User: What chemical problem does this site on the bacterial small ribosomal subunit protein uS8 pose for an antibody Fv?

Advisor: It mixes greasy side chains, exposed loop backbone and charged groups, many of them positive. A binder has to cover the nonpolar parts without burying polar atoms that lack a partner. Any shift in binding discussed here is a model's calculation on structures that are themselves predicted, not a measurement.

User: Here is the target: MMVKDPISNFIVKLLNAGKAGKPTVLMSYSKHVAAIAEVLQKEGFLASVERKGKKPAKHLEVVIAFNEQKQSKINGVDRISKPSRRVYEQSKHLHPVMNGLGRLILSTPRGIMTDRTARKERVGGELLFKIW

And the starting Fv: VH: EVQLVESGGGLVQPGGSLRLSCATSGFTFSNYVMSWVRQPPGKALEWLGFITDKKRGETTEYSASVKGRFSISRDNSQSILYLQMNTLRAEDSATYYCARINQYTPEMDYWGQGTSVTVSS VL: DIVMTQSPSSLAVSAGEKVTMSCKSSQSLQLSYNKINILAWYQQKPGQSPKLLIYWASNRESGVPDRFTGSGSGTDFTLTINGVQAEDLAVYYCKQPVRGNTFGGGTKLELK

The predicted pose of the binder on its target:
Amino acid sequence: MMVKDPISNFIVKLLNAGKAGKPTVLMSYSKHVAAIAEVLQKEGFLASVERKGKKPAKHLEVVIAFNEQKQSKINGVDRISKPSRRVYEQSKHLHPVMNGLGRLILSTPRGIMTDRTARKERVGGELLFKIW
Amino acid sequence: EVQLVESGGGLVQPGGSLRLSCATSGFTFSNYVMSWVRQPPGKALEWLGFITDKKRGETTEYSASVKGRFSISRDNSQSILYLQMNTLRAEDSATYYCARINQYTPEMDYWGQGTSVTVSS
Amino acid sequence: DIVMTQSPSSLAVSAGEKVTMSCKSSQSLQLSYNKINILAWYQQKPGQSPKLLIYWASNRESGVPDRFTGSGSGTDFTLTINGVQAEDLAVYYCKQPVRGNTFGGGTKLELK
């Protein structure tokens, strides 16, 4: 039986599009994935996040951030919590990712946030993935 | 040419304070995460912390061994990295290095020559 | 925390010999999708500051001679020097930057 993982699908698409030099990625709209994308935009990995299309075919359009050398600002991703095995952690046990160049993305009772925000708000949650 | 030069080391009494400087040149300092590493005489390298680049908010992270006693700051206009060391102990005696974090690998691709700190009565 | 364990702590060799040294991490340093291993080797010659030799387990930093070869994956990594020269006498450290930063204890290379 196949286990669906829209988060893995999203971050793999971002990584692959970035490696191919293709800035735009389209996804089926999901409230959860849209919340993740908005955090990634705030952190500088995505240049824009927009909802497009009309029912029933709503889409999420994201544009990957690139530097002046036309290199993707997404260098790597690492999926942590999976549908088959969830991983949770307290805010005090979060560690810096890739010398601060990366972020750990969490799902918390207060929403999707980074390790930095989770430490400031002293809230733990599900460890979704690392990105840098 | 990328250069990192530490200064401000010396002899200090236990419980004292000292501020180290790392003057940088040859790169756009404000774009780089910067780090401090120390090495007690005859011992292994020990990471102390980093401070993120200007765009990432200049946020700091510390190793457990120095958290609460040391603080890292930066002056992007002068391209200088700082380490403020408070409540110094004998075990803080070491050579202190500053290092630049490569934006992609993210490894310490350039190091200063180090400055010596000795904590003793 | 990720613990980095290096072995041996020291070794002595004749010039021209092939040497290997080991670094083991308490957790995998391999990325899920890229399969890149985020592990570096640093060289510290006597009286000098450290110098980056190898990043991502096997990529030589610019200006590093090809006698230096990094290998391994996951938790087990090796630095190999093919034909040791006098200028290679140093302490070698492995380090991970994935979760904080952790250096290994070092391997000291001496000339017989």

Binder residues carry HC or LC, for heavy or light chain, and unmarked residues are the target's. Numbering is sequential along each chain.

LC K95, in CDR-L3, has no steady target contact. Is LC K95F predicted to bind more strongly or more weakly?

Advisor: More weakly. The phenylalanine only grazes N99, while LC V98 loses its packing and backbone hydrogen bond with M98. The ring may disturb the loop while gaining little itself.

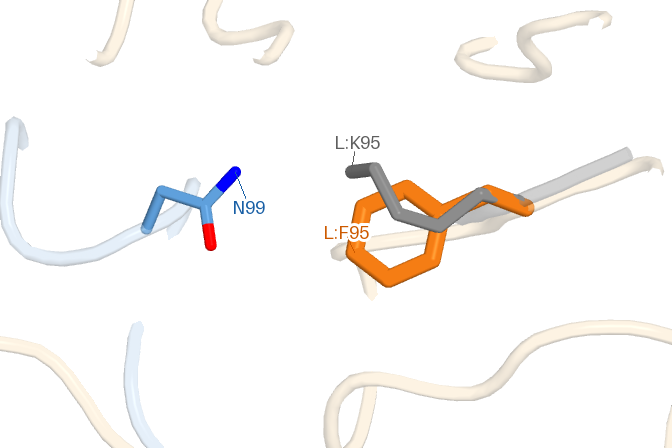
LC K95F near N99, with the old side chain gray, the new one orange and target residues blue. In every panel, a dashed line is a polar contact in that particular model; the discussion ignores those that don't recur across predictions.

User: LC N34, in CDR-L1, touches L15 and hydrogen-bonds to the N75 backbone. Is LC N34F likely to strengthen binding?

Advisor: No, it is probably neutral. The ring lies against V12, L15 and V77, but the hydrogen bond goes, so the trade may simply balance.

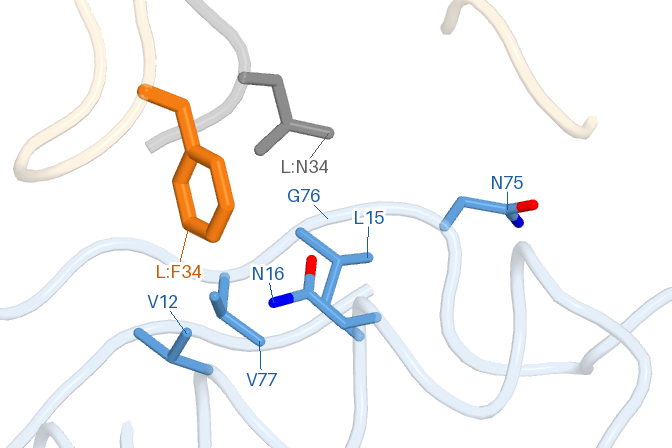
LC N34F with V12, L15, N75 and V77.

User: HC T59, in CDR-H2, rests on R116, and LC N101, in CDR-L3, hydrogen-bonds to N99. Which way does binding move with HC T59N + LC N101F?

Advisor: Sharply downward, in the prediction. The model cannot place this mutant reliably, so there are no new contacts to read, and neither change can be blamed alone.

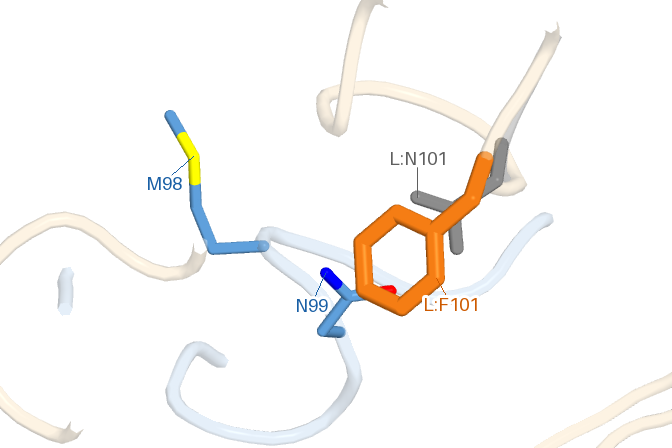
LC N101F near M98 and N99, with the mutant laid onto the earlier design's pose.

User: LC Y33, in CDR-L1, hydrogen-bonds to S8 and covers I11, V12, V77 and R79. Does LC Y33S bind less or more avidly than the starting design?

Advisor: Less avidly, by prediction. Serine touches V77 and bonds to its backbone, but is probably too small to replace the ring's coverage of this largely nonpolar patch.

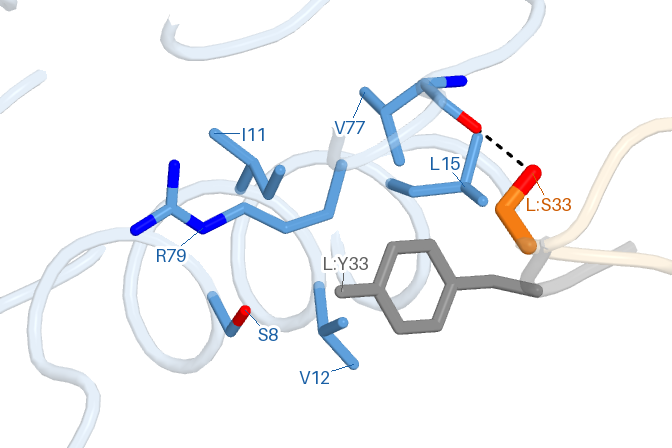
LC Y33S with S8, I11, V12, V77 and R79.

User: I'm tempted to drop HC T59D, which replaces the threonine against R116. Would I miss a better binder?

Advisor: Yes, keep it; it is predicted to bind better and becomes the best design so far. Aspartate stays against R116 and adds a salt bridge. That charge pairing apparently outweighs the loss of the salt bridge between HC E61 and R119.

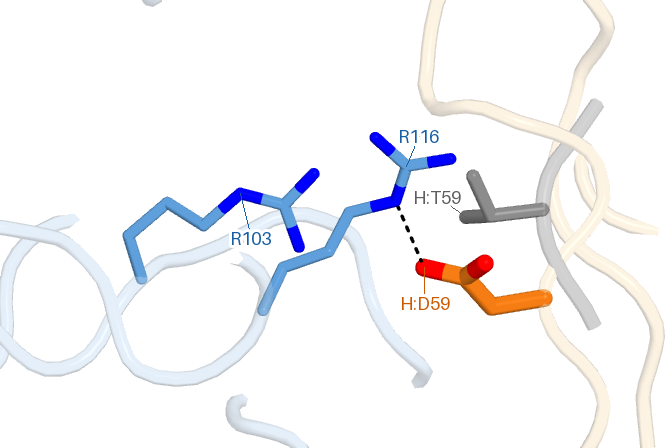
HC T59D with R103 and R116.

User: HC T52, in CDR-H2, sits against G100. Good or bad for binding: HC T52N?

Advisor: Neither, the model says. Asparagine keeps the contact and adds a hydrogen bond to the G100 backbone, which may only repay the cost of shedding water.

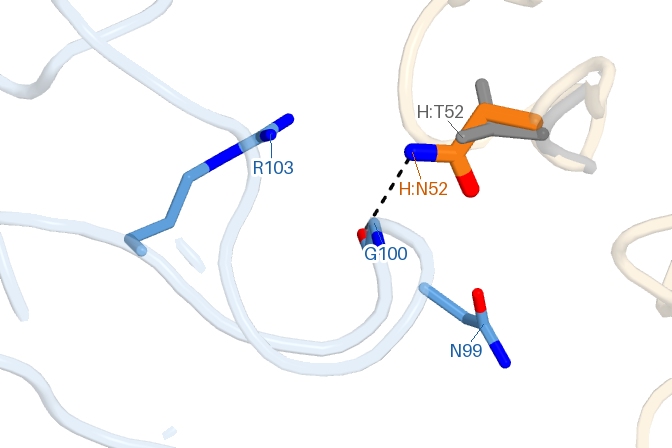
HC T52N with N99, G100 and R103.

User: In CDR-L1, LC S32 hydrogen-bonds to D78, and LC Y33 now lies on V12, V77 and R79. Stronger or weaker with LC S32Y + LC Y33N?

Advisor: Neither; predicted binding is about equal. The new tyrosine reaches R79 and K82 and bonds to D78 through its backbone, while asparagine touches V77 and bonds to the R79 backbone. These contacts may offset the lost ring.

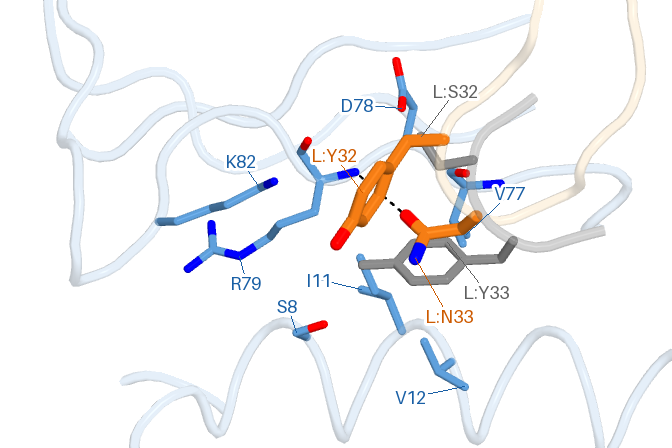
LC S32Y + LC Y33N with V77, D78, R79 and K82.

User: HC D59 holds the salt bridge with R116. Is HC D59A likely to strengthen binding?

Advisor: No, it probably weakens it. Alanine makes no lasting contact, and although HC E61 regains R119, that does not compensate. This supports the value of the acid at HC 59.

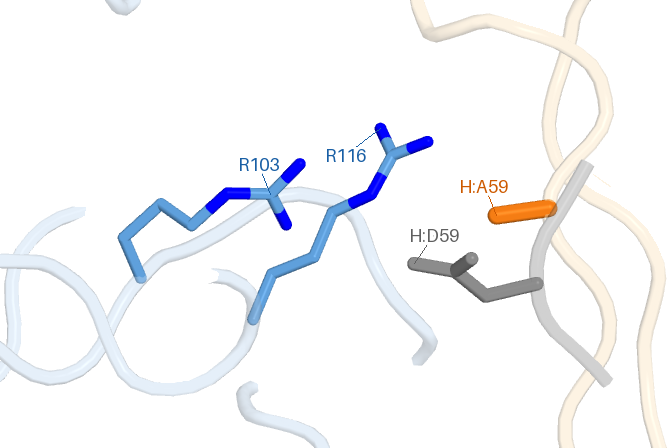
HC D59A with R103 and R116.

User: LC N101 hydrogen-bonds to N99. In which direction does LC N101L take binding?

Advisor: Steeply downward, as computed. Leucine touches N99 but cannot hydrogen-bond through its side chain, and LC N34 loses its hold on L15 and N75. The earlier mutant with phenylalanine here also fares very poorly, suggesting that N99 needs a compact polar partner.

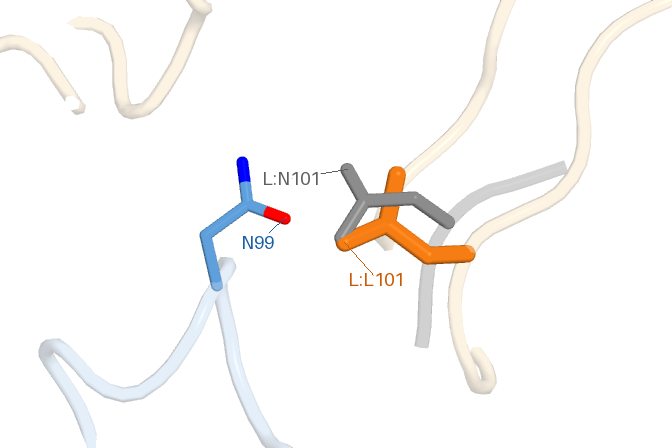
LC N101L beside N99, with the old binder laid onto the new pose.

User: HC R56, in CDR-H2, lies on L101 and makes a backbone hydrogen bond to R116. HC I101, in CDR-H3, touches N99. Does HC R56Q + HC I101L bind less or more avidly than the best design so far?

Advisor: Less avidly, the model predicts. Glutamine bonds to the G100 and G102 backbones, and leucine still touches N99. However, HC V33, HC F50 and HC T52 lose their packing on G100 and L101, and HC K55 nears the like-charged R103. The fit around this loop seems to loosen, though either change could be responsible.

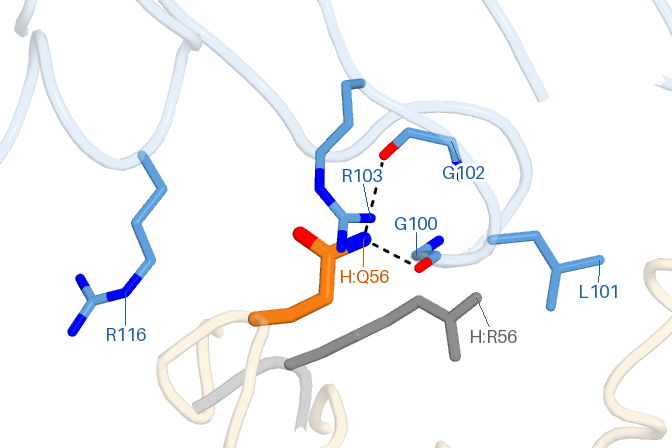
HC R56Q with G100, L101, G102, R103 and R116.

User: HC Y104, in CDR-H3, rests on N75. Would skipping HC Y104W mean missing a better binder?

Advisor: No, it is expected to bind about the same. Tryptophan also reaches N67 and makes a backbone hydrogen bond to W132, while HC R56 loses its bond to R116. A larger ring may gain little against these polar side chains.

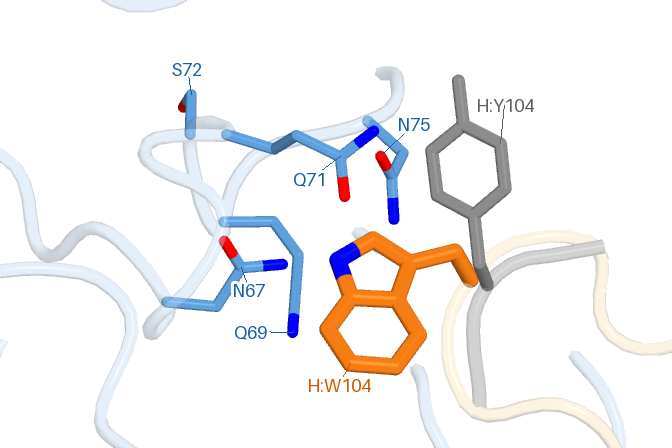
HC Y104W with N67, Q71 and N75.

User: LC P97, in CDR-L3, only brushes M98 and N99 at this stage. Good or bad: LC P97L?

Advisor: Good, by prediction, and it joins HC T59D in the best design so far. Leucine settles against N99, plausibly filling space that proline leaves open. LC N34 and LC V98 lose contacts, though, so the contacts explain the gain only partly.

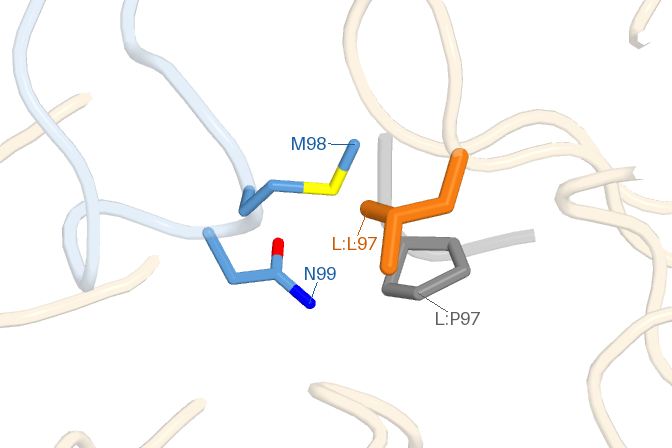
LC P97L with M98 and N99.

User: In CDR-L1, LC Y33 now touches V12, and LC I38 touches M98. Which word fits LC Y33F + LC I38M, stronger or weaker?

Advisor: Neither; the modelled binding is about level. Phenylalanine spreads over I11, V12, V77 and R79, and methionine keeps the M98 contact, but LC L97 comes off N99. Gains and losses may cancel.

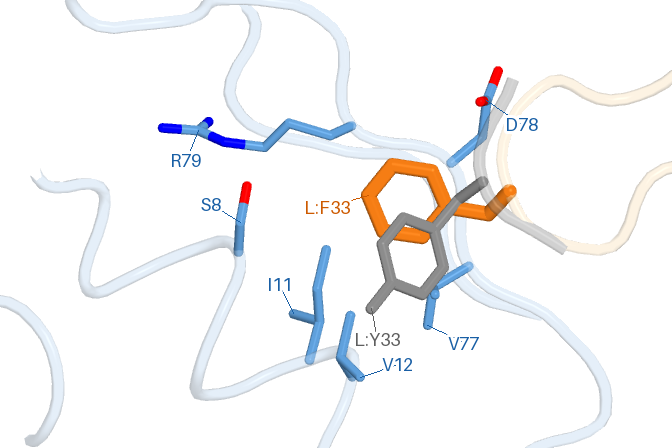
LC Y33F with I11, V12, V77 and R79.

User: LC S32 hydrogen-bonds to D78 through both side chain and backbone. Is LC S32Y alone likely to help?

Advisor: No, it is probably neutral. Tyrosine hardly meets D78, while LC N34 recovers its bond to the N75 backbone. The serine's bonds appear dispensable.

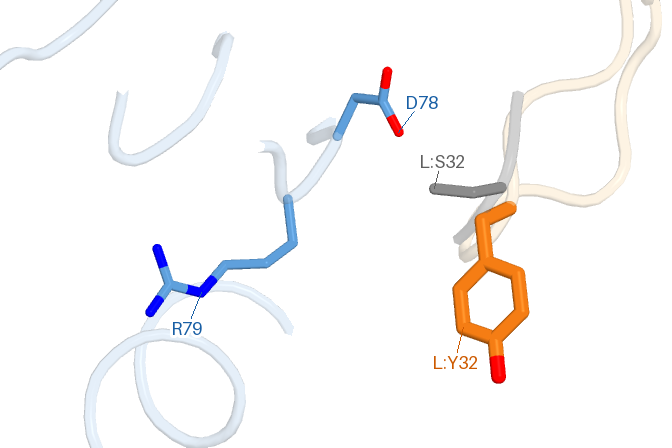
LC S32Y with D78 and R79.

User: HC I101 touches N99, and LC N34 only skims L15, N75, G76, V77 and W132. Where does HC I101R + LC N34G send binding?

Advisor: Far downward in the model, with no trustworthy placement of the antibody. Arginine could crowd the N99 loop, or glycine could slacken CDR-L1, but this mutant cannot separate the two.

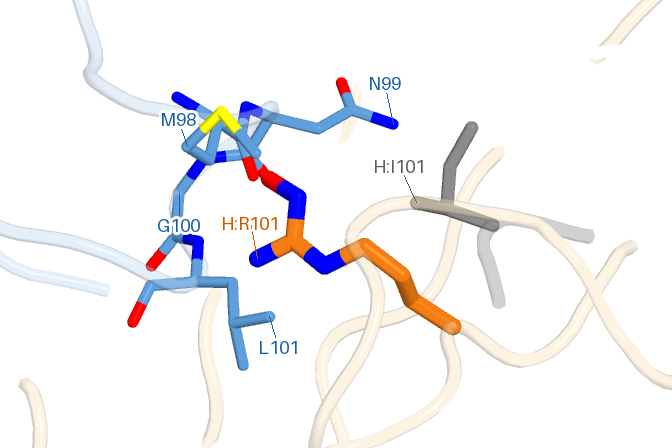
HC I101R with M98, N99, G100 and L101.

User: HC D59 pairs with R116, and LC R99, in CDR-L3, lies against H95 and hydrogen-bonds to it. Is HC D59P + LC R99L less or more avid than the best design so far?

Advisor: Less avid, according to the prediction. Proline still touches R116 and leucine still touches H95, but the salt bridge and hydrogen bond are gone. Losing the acid fits the HC D59A result, although the share of LC R99L is unknown.

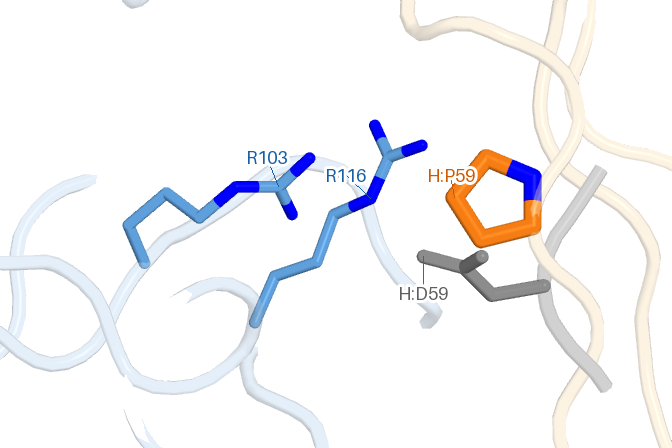
HC D59P with R103 and R116.

User: HC T105, in CDR-H3, has no steady target contact, and LC Y33 touches V12. If I drop HC T105N + LC Y33F, do I miss a better binder?

Advisor: Yes, keep it; predicted binding improves and both changes are retained. Phenylalanine covers S8, I11, V12, V77, D78 and R79 and makes a backbone hydrogen bond to D78. HC N105 has no steady contact either, but HC I101 gains L101 and HC Q103 makes a backbone bond to N75, hinting that CDR-H3 resettles. LC Y33F is neutral alongside LC I38M and never appears alone, so the credit belongs to the pair.

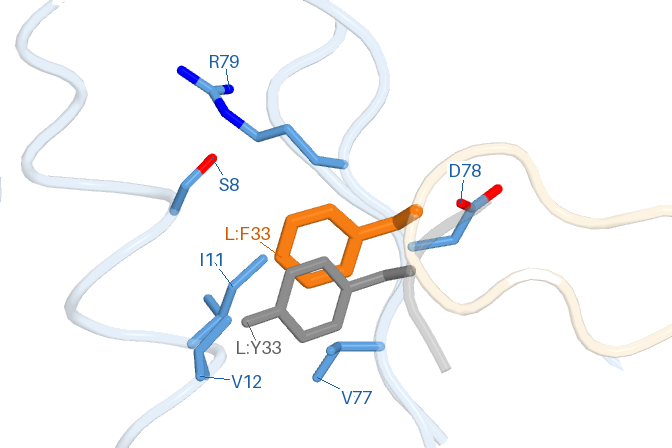
LC Y33F with S8, I11, V12, V77, D78 and R79.

User: Which design is best overall?

Advisor: The one carrying HC T59D + HC T105N + LC Y33F + LC P97L. It is predicted to bind far better than the start, and its interface is modelled with confidence.

Its sequence: VH: EVQLVESGGGLVQPGGSLRLSCATSGFTFSNYVMSWVRQPPGKALEWLGFITDKKRGEDTEYSASVKGRFSISRDNSQSILYLQMNTLRAEDSATYYCARINQYNPEMDYWGQGTSVTVSS VL: DIVMTQSPSSLAVSAGEKVTMSCKSSQSLQLSFNKINILAWYQQKPGQSPKLLIYWASNRESGVPDRFTGSGSGTDFTLTINGVQAEDLAVYYCKQLVRGNTFGGGTKLELK

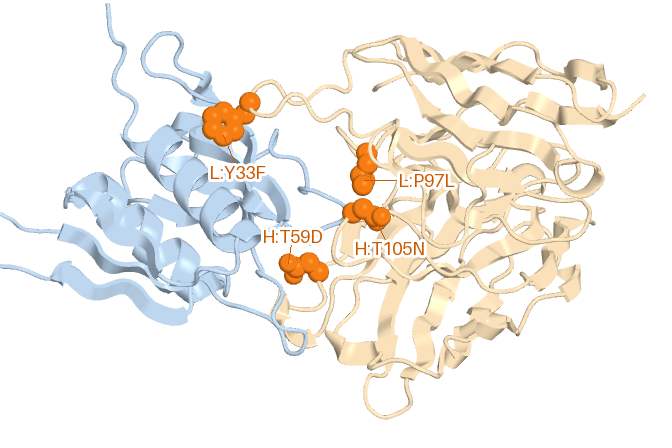
The whole final complex, with the target pale blue, the binder pale orange and side chains that differ from the start as orange spheres.

User: What does this target want from a binder?

Advisor: The predictions favor a close fit around the loop from H95 to L101. That means a compact hydrogen-bonding side chain at LC 101 for N99, and leucine at LC 97 against M98 and N99. HC V33, HC F50, HC I101, HC P106 and LC I38 supply the surrounding nonpolar packing, and LC R99 bonds to H95.

On the flanks, they favor aspartate at HC 59 facing R116 and a ring at LC 33 over I11, V12 and V77, with phenylalanine there accompanied by HC N105 in the best design. Losing that ring is tolerated only in the mutant with asparagine there and tyrosine at LC 32. LC 32, LC 34, HC 52 and HC 104 each accept a larger residue without predicted gain.

The predictions argue against a hydrophobic side chain at LC 101, removing the acid at HC 59, serine at LC 33 and phenylalanine at LC 95. Replacing HC I101 also calls for caution, though that evidence comes only from paired changes.